The target is the KH-like domain of the GTPase Der from Flavobacterium johnsoniae.

Target sequence: QRISTSKFNEYMLKVIEAYPPPAMKGKYVKIKYCMQLPTQTPQFVFFANLPQYVKEPYKRYLENKIRDNWDFAGVPIDIYIREK

Starting antibody Fv, numbered sequentially along each chain: VH: QVQLVESGGGVVRPGRSLRLSCAASGFTFSKYDMNWVRQAPGKGLEWVAYIPNDGSKKYYRDSVKGRFTISRDDSKNTLYLQMNSLRTEDTAVYYCARAFESDKGEYDGKNTLPVWGLGTTVTVSS VL: DIVMTQSPLSLSVTPGEPASISCRSSQSLQNEHGLNFLDWYLQKPGHSPQLLIYLGWLRASGVPDRFSGSGSGTEYTLKISRVEAEDVGVYYCMQSSKYPPTFGQGTKLEIK

Here is the predicted structure of the unmutated complex.
Amino acid sequence: QRISTSKFNEYMLKVIEAYPPPAMKGKYVKIKYCMQLPTQTPQFVFFANLPQYVKEPYKRYLENKIRDNWDFAGVPIDIYIREK
Amino acid sequence: QVQLVESGGGVVRPGRSLRLSCAASGFTFSKYDMNWVRQAPGKGLEWVAYIPNDGSKKYYRDSVKGRFTISRDDSKNTLYLQMNSLRTEDTAVYYCARAFESDKGEYDGKNTLPVWGLGTTVTVSS
Amino acid sequence: DIVMTQSPLSLSVTPGEPASISCRSSQSLQNEHGLNFLDWYLQKPGHSPQLLIYLGWLRASGVPDRFSGSGSGTEYTLKISRVEAEDVGVYYCMQSSKYPPTFGQGTKLEIK
């Protein structure tokens, strides 16, 4: 299953806006674009201004929201945070 | 298993025509954009032509525009390259190559090539 | 056309040692969203090319993790952390940012 980039952004950017990544050392992390990678297994990339500050608890939140809206039961999901 | 097999290469004189075919198997051909890439003897790789999965907007390298036509027949799982007015500089191994699945989105028309055929040799000499 | 320049053009490596290949483009390959449309391919002797890395950093299916890609904009690097005998061949970078897609001139990797 491959989710279109437009559908993925529409849903996930609202998810991120509702609960943004925690600020770190007074700096705000912003994520304004994301997509599913064209890979055999489900892999997703989120583009952030400060990817080093997106920690594992927030990646788990993103994974949980992906699983809430799309059926990946029993399938591992990989999440990458990359600099914009 | 995913496979691309080219055929139709040969030795011809300049000015003549050849039609290359690429038989696809192991995947849903109609979902994928397709490309031709060539490699002259002892030289590097050179992109030749592109056709999207719906056949709409084709692209060609400048040196083959007007002489080569890329096409596809999804009912036969086959990609074609019609090569007219062949020149000695067209001598190469020709590969067909499959893009990632078309999603009608941001990745459409991007020519990352995860799957390549075996190649077919075209020699144009007098 | 975007010109792709590889360096070095030839590389001789002792098995088990690292290798690094550079690719420079005449224009940025990055889109407005931060994607870098730069691929790496390996052509082993007598074989068709095979995809190694795409989007600058993503490994293709079945590619060992000793291969890694990095870079952005106009400068990209392919690294092999420990070269093995099966890595012999010609490495090409390719841009797919703009038509026509263009390849670098190739880097031949040999075992010393």

All structures here are computed models, and the binding outcomes drawn from them are predictions rather than measurements.

In round 1, light L35Y is predicted to be strongly detrimental to binding relative to the starting design, which serves as the reference. Light L35, in CDR-L1, rests against target M35 and F47. The variant cannot be placed reliably on the target, possibly because tyrosine is too large for this hydrophobic patch.

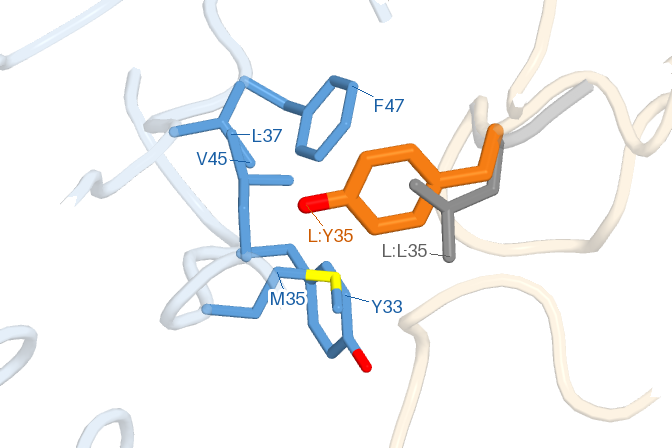
Light L35Y is overlaid on the reference pose near target M35 and F47, with the old side chain gray, the new one orange and target residues blue. Only one of the repeated predictions is pictured each time, with dashes for its possible hydrogen bonds; the description keeps to bonds found in a majority of the models.

Round 2 pairs light H33L with light L58W, and computed affinity declines sharply. In the reference, light H33 meets target Y33, while light L58 in CDR-L2 meets target L37. No dependable complex emerges, and either the loss of the histidine ring or the bulk of tryptophan could be responsible.

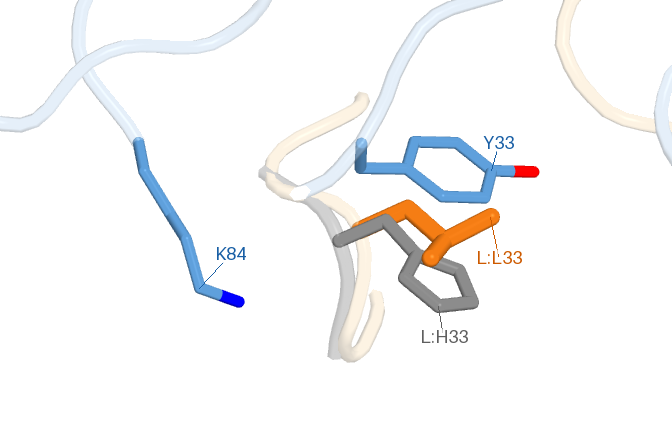
Light H33L is overlaid on the reference pose beside target Y33 and K84.

Given heavy D103Y in round 3, predicted binding drops steeply. The CDR-H3 aspartate lies against target R2 and forms a salt bridge with it. Tyrosine removes the charge and adds a rigid ring that may fit poorly here, although the variant's placement is too uncertain to show this.

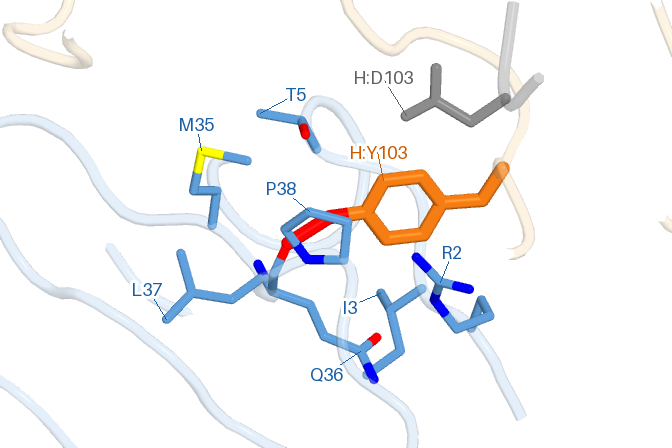
Heavy D103Y is shown with target R2, I3 and T5.

With heavy F100W in round 4, the modeled complex seems far more loosely bound. Heavy F100 in CDR-H3 lies on target P38, a favorable pairing of an aromatic ring with proline. Tryptophan is also aromatic, yet yields no well-defined binding mode, suggesting limited room at this contact.

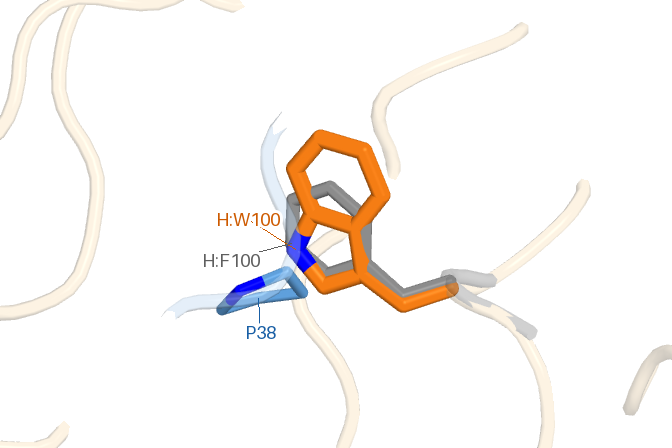
Heavy F100W is overlaid on the reference pose next to target P38.

In round 5, heavy D103Y with heavy E106F is predicted to be highly detrimental. Heavy E106 in CDR-H3 contacts and hydrogen-bonds to target Y33, so the pair exchanges two interacting carboxylates for rings. The variant has no reliable pose. Since heavy D103Y fares badly alone, the effect of the phenylalanine is unclear.

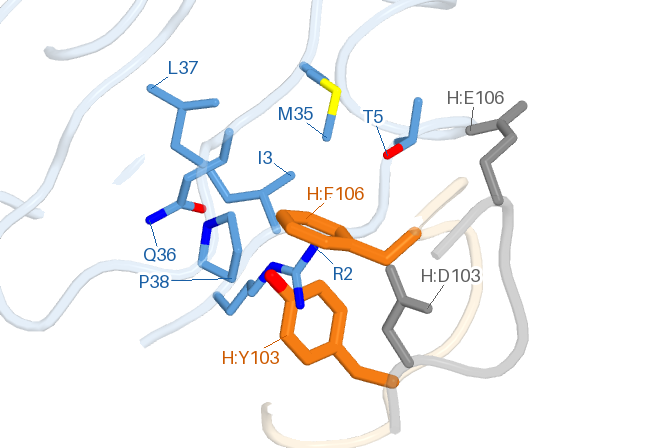
Heavy D103Y and E106F are overlaid on the reference pose near target R2, T5 and M35.

Round 6 introduces light G34Y, and affinity in silico falls far below the reference. This CDR-L1 glycine only grazes target F47. The tyrosine variant finds no convincing orientation, perhaps because the loop needs the small size or backbone freedom of glycine.

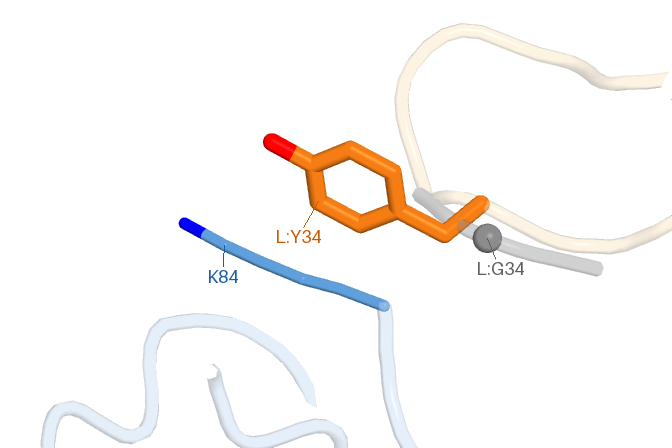
Light G34Y is shown with target K84.

Given heavy E106F and light S61Y in round 7, expected binding drops heavily. Phenylalanine cannot reproduce the glutamate's hydrogen bond to target Y33, while light S61 in CDR-L2 has no consistent target contact to lose. The new contacts are unresolved, and neither mutation can be blamed individually.

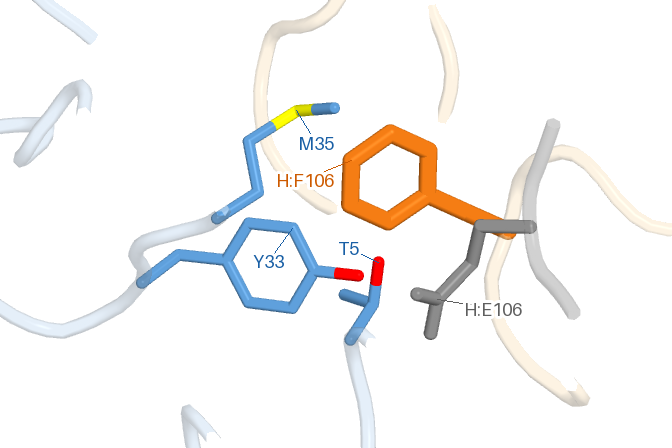
Heavy E106F is shown with target T5, Y33 and M35.

With light L35V in round 8, the modeled complex seems more tightly bound, and this variant becomes the reference. Valine keeps the contact with target F47 but gives up target M35, while heavy D103 gains a hydrogen bond to target T5. Together with the tyrosine result, this suggests that a compact hydrophobic residue here lets the antibody seat better.

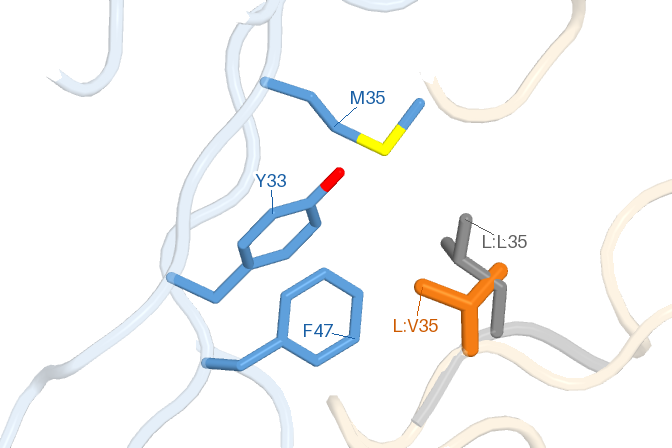
Light L35V is shown with target Y33, M35 and F47.

In round 9, light L58V is predicted to be beneficial and is carried forward alongside light L35V. Valine retains the contact with target L37, and neighboring light W57 now also reaches target L37 and V45. The shorter side chain may let the tryptophan settle onto this nonpolar surface.

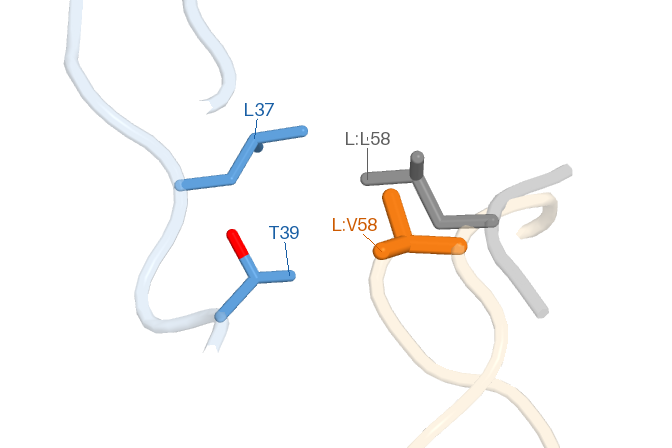
Light L58V is shown with target L37 and T39.

Round 10 tests light L55Q, whose computed affinity declines greatly. The CDR-L2 leucine only brushes target M35 and L37, yet its replacement leaves no trustworthy pose. A polar amide may be costly beside these hydrophobic residues, or the leucine may support the loop's shape.

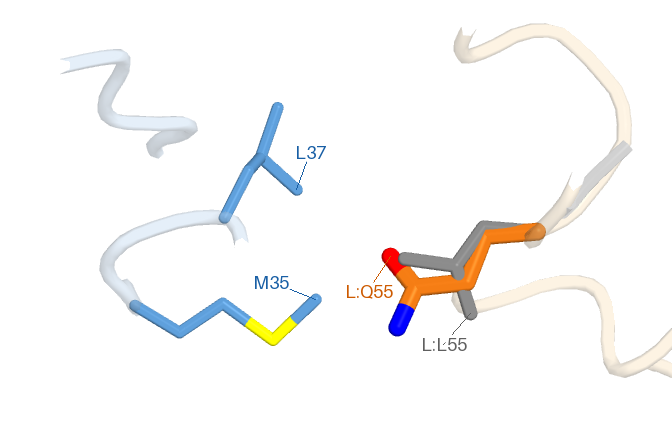
Light L55Q is overlaid on the reference pose near target M35 and L37.

Given light W57A in round 11, predicted binding falls sharply. The CDR-L2 tryptophan spans target L37, V45, Y80 and R82, its broad ring suiting aliphatic, aromatic and arginine side chains alike. Alanine cannot cover that surface, which probably explains why the variant lacks a settled position.

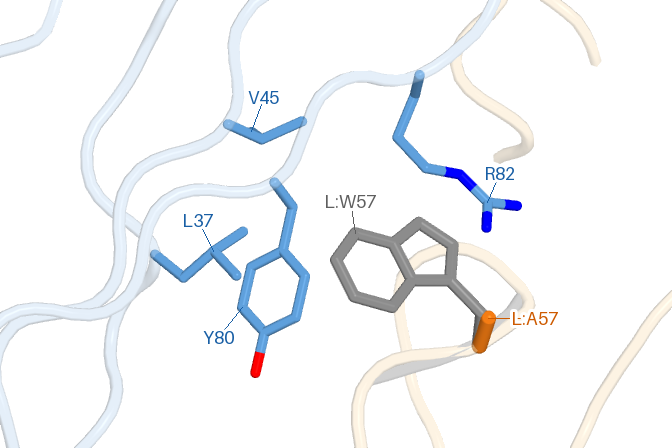
Light W57A is overlaid on the reference pose among target L37, V45, Y80 and R82.

With light H33W and G34W in round 12, the modeled complex seems much more loosely bound. In the reference, the histidine contacts target Y33 and the glycine skims target F47, E83 and K84. Two adjacent tryptophans plausibly crowd CDR-L1, but no credible arrangement is available to confirm this.

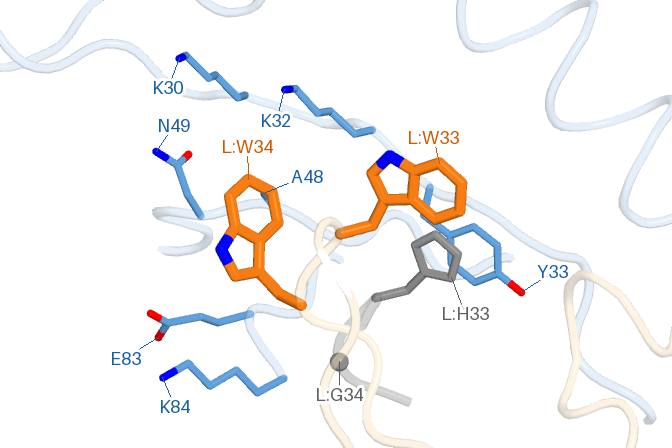
Light H33W and G34W are shown with target Y33, E83 and K84.

In round 13, heavy D103L with heavy G109F is predicted to be beneficial, and both join the reference. Leucine gives up the salt bridge to target R2 and the hydrogen bond to target T5, but lies against target R2 and S4. Phenylalanine covers target M35, L37 and P38 from a CDR-H3 position that previously had no stable contact.

Nearby, heavy E106 trades its packing against target Y33 for a salt bridge to target R2. Heavy D108 gains a hydrogen bond to target Y33 and a contact with target M35, while light W57 loses target L37. Added hydrophobic burial and the replacement salt bridge could explain the gain, but the two mutations' contributions cannot be separated.

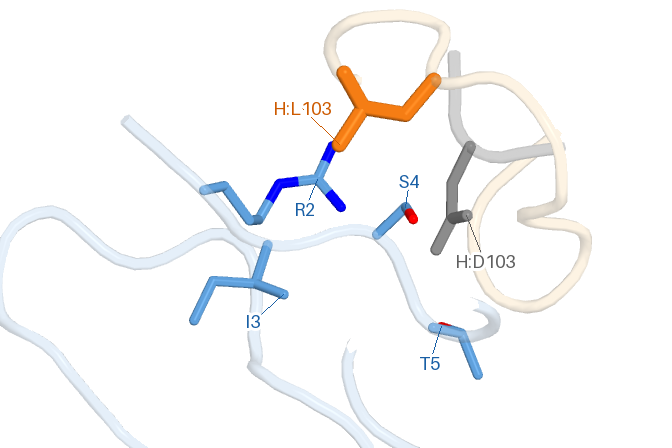
Heavy D103L is shown with target R2, I3, S4 and T5.

Round 14 introduces light H33N, and affinity in silico is on par with the reference, which keeps its histidine. Asparagine sits against target Y33 as histidine does, so a small polar side chain appears sufficient for this contact.

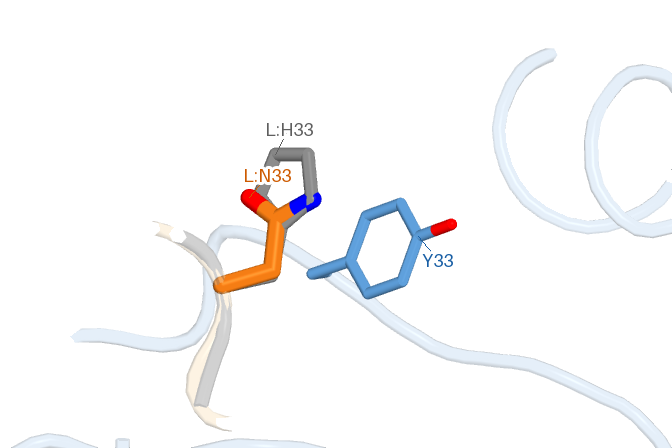
Light H33N is shown with target Y33.

Given heavy L103E and E106T in round 15, expected binding drops. Heavy E103 forms a salt bridge with target R2 and a hydrogen bond to the backbone of target T5, replacing the leucine's packing. Heavy T106 cannot keep the glutamate's salt bridge and merely grazes target T5, and heavy E101 loses its backbone hydrogen bond to target R2. Relocating the charge apparently does not repay these losses.

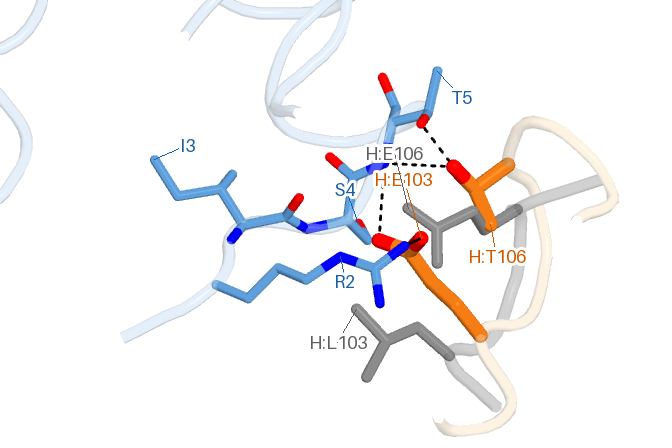
Heavy L103E and E106T are shown with target R2, S4 and T5.

With light E32T in round 16, the modeled complex seems about as tightly bound, and the reference is unchanged. Either residue at this CDR-L1 position makes only marginal contact with target K84. Heavy Y107 picks up contacts with target T5 and S6, without evident benefit.

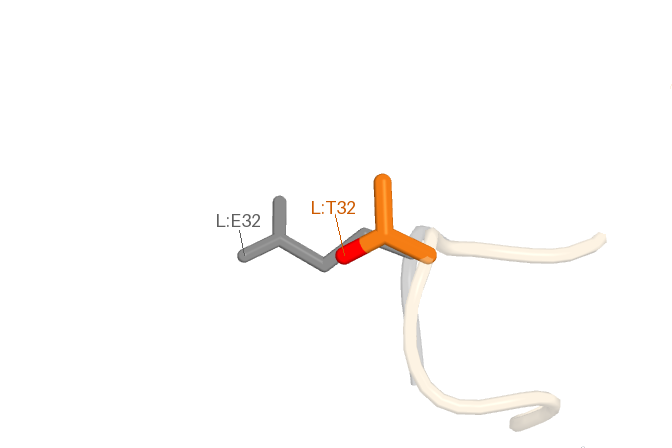
Light E32T is shown with no target residue close enough to draw.

In round 17, heavy E101W with light H33V is predicted to be severely detrimental. Heavy W101 in CDR-H3 preserves the backbone hydrogen bond to target R2, and light V33 still meets target Y33. The contacts do not explain the loss.

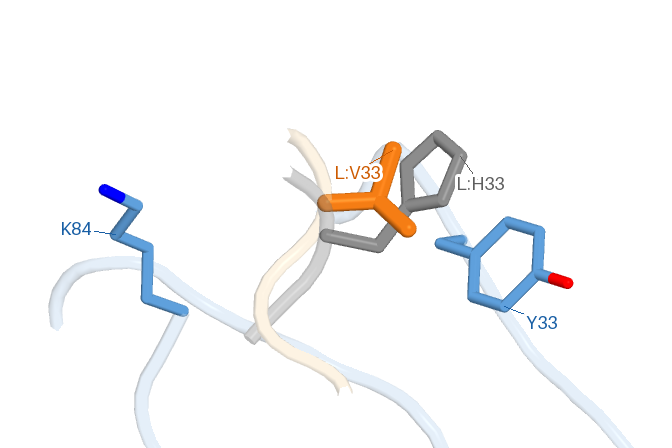
Light H33V is shown with target Y33 and K84.

Round 18 combines light H33I with light V35F, and computed affinity declines far below the reference. The antibody adopts a different pose. Light I33 leaves target Y33 for target P57, Y58 and Y61, while light F35 leaves target Y33 and F47 for target Y19, P22, Y58 and Y61. A ring at light position 35 may again be too large for the original site, though the isoleucine could also contribute.

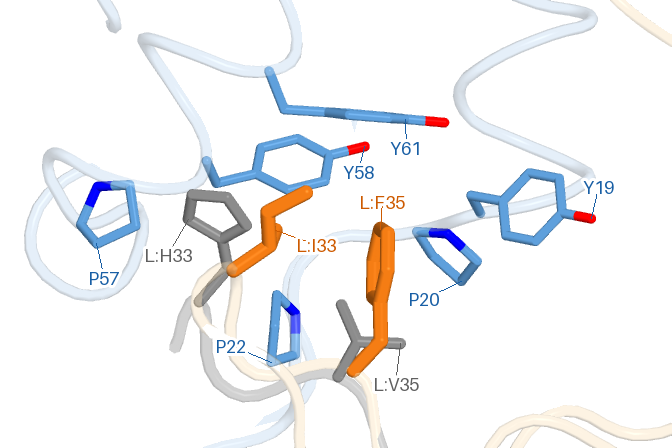
Light H33I and V35F are shown near target Y19, Y58 and Y61, with the reference antibody overlaid on the variant's pose.

The best design overall is that of round 13, which carries light L35V and L58V with heavy D103L and G109F. It is predicted to bind far better than the starting design, through a confidently modeled interface.

Final sequence: VH: QVQLVESGGGVVRPGRSLRLSCAASGFTFSKYDMNWVRQAPGKGLEWVAYIPNDGSKKYYRDSVKGRFTISRDDSKNTLYLQMNSLRTEDTAVYYCARAFESLKGEYDFKNTLPVWGLGTTVTVSS VL: DIVMTQSPLSLSVTPGEPASISCRSSQSLQNEHGVNFLDWYLQKPGHSPQLLIYLGWVRASGVPDRFSGSGSGTEYTLKISRVEAEDVGVYYCMQSSKYPPTFGQGTKLEIK

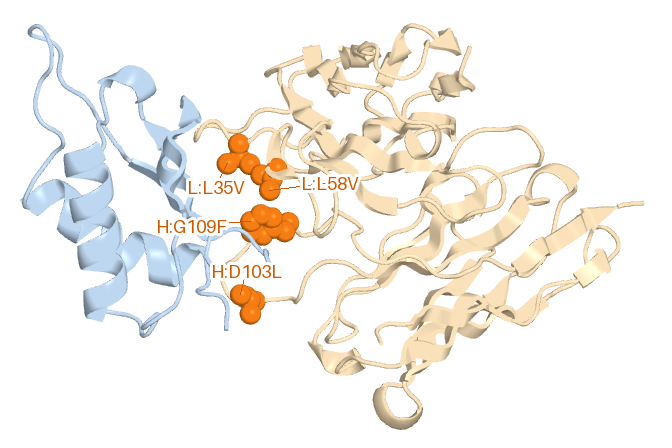
The final complex is shown with the target pale blue, the antibody pale orange and side chains that differ from the start as orange spheres.

The predictions favor hydrophobic coverage of target M35, L37 and P38, shared among heavy F100, heavy F109, light V58 and the light framework residue Y54. They also favor a broad aromatic side chain at light 57, across target V45, Y80 and R82. Valine is preferred to leucine at light 58 and at light 35, which faces target Y33 and F47. Around target R2, the favored arrangement combines packing by heavy L103, an acidic residue at heavy 106 and a backbone hydrogen bond from heavy E101. Target Y33 hydrogen-bonds with heavy D108 and accepts either histidine or asparagine at light 33.

The predictions disfavor tyrosine at light 34, light 35 or heavy 103, tryptophan at heavy 100, polar glutamine at light 55 and truncation of light W57. The only added ring that accompanies a predicted gain is heavy F109, introduced together with heavy L103, and it reaches a hydrophobic patch from a position that previously held no side chain.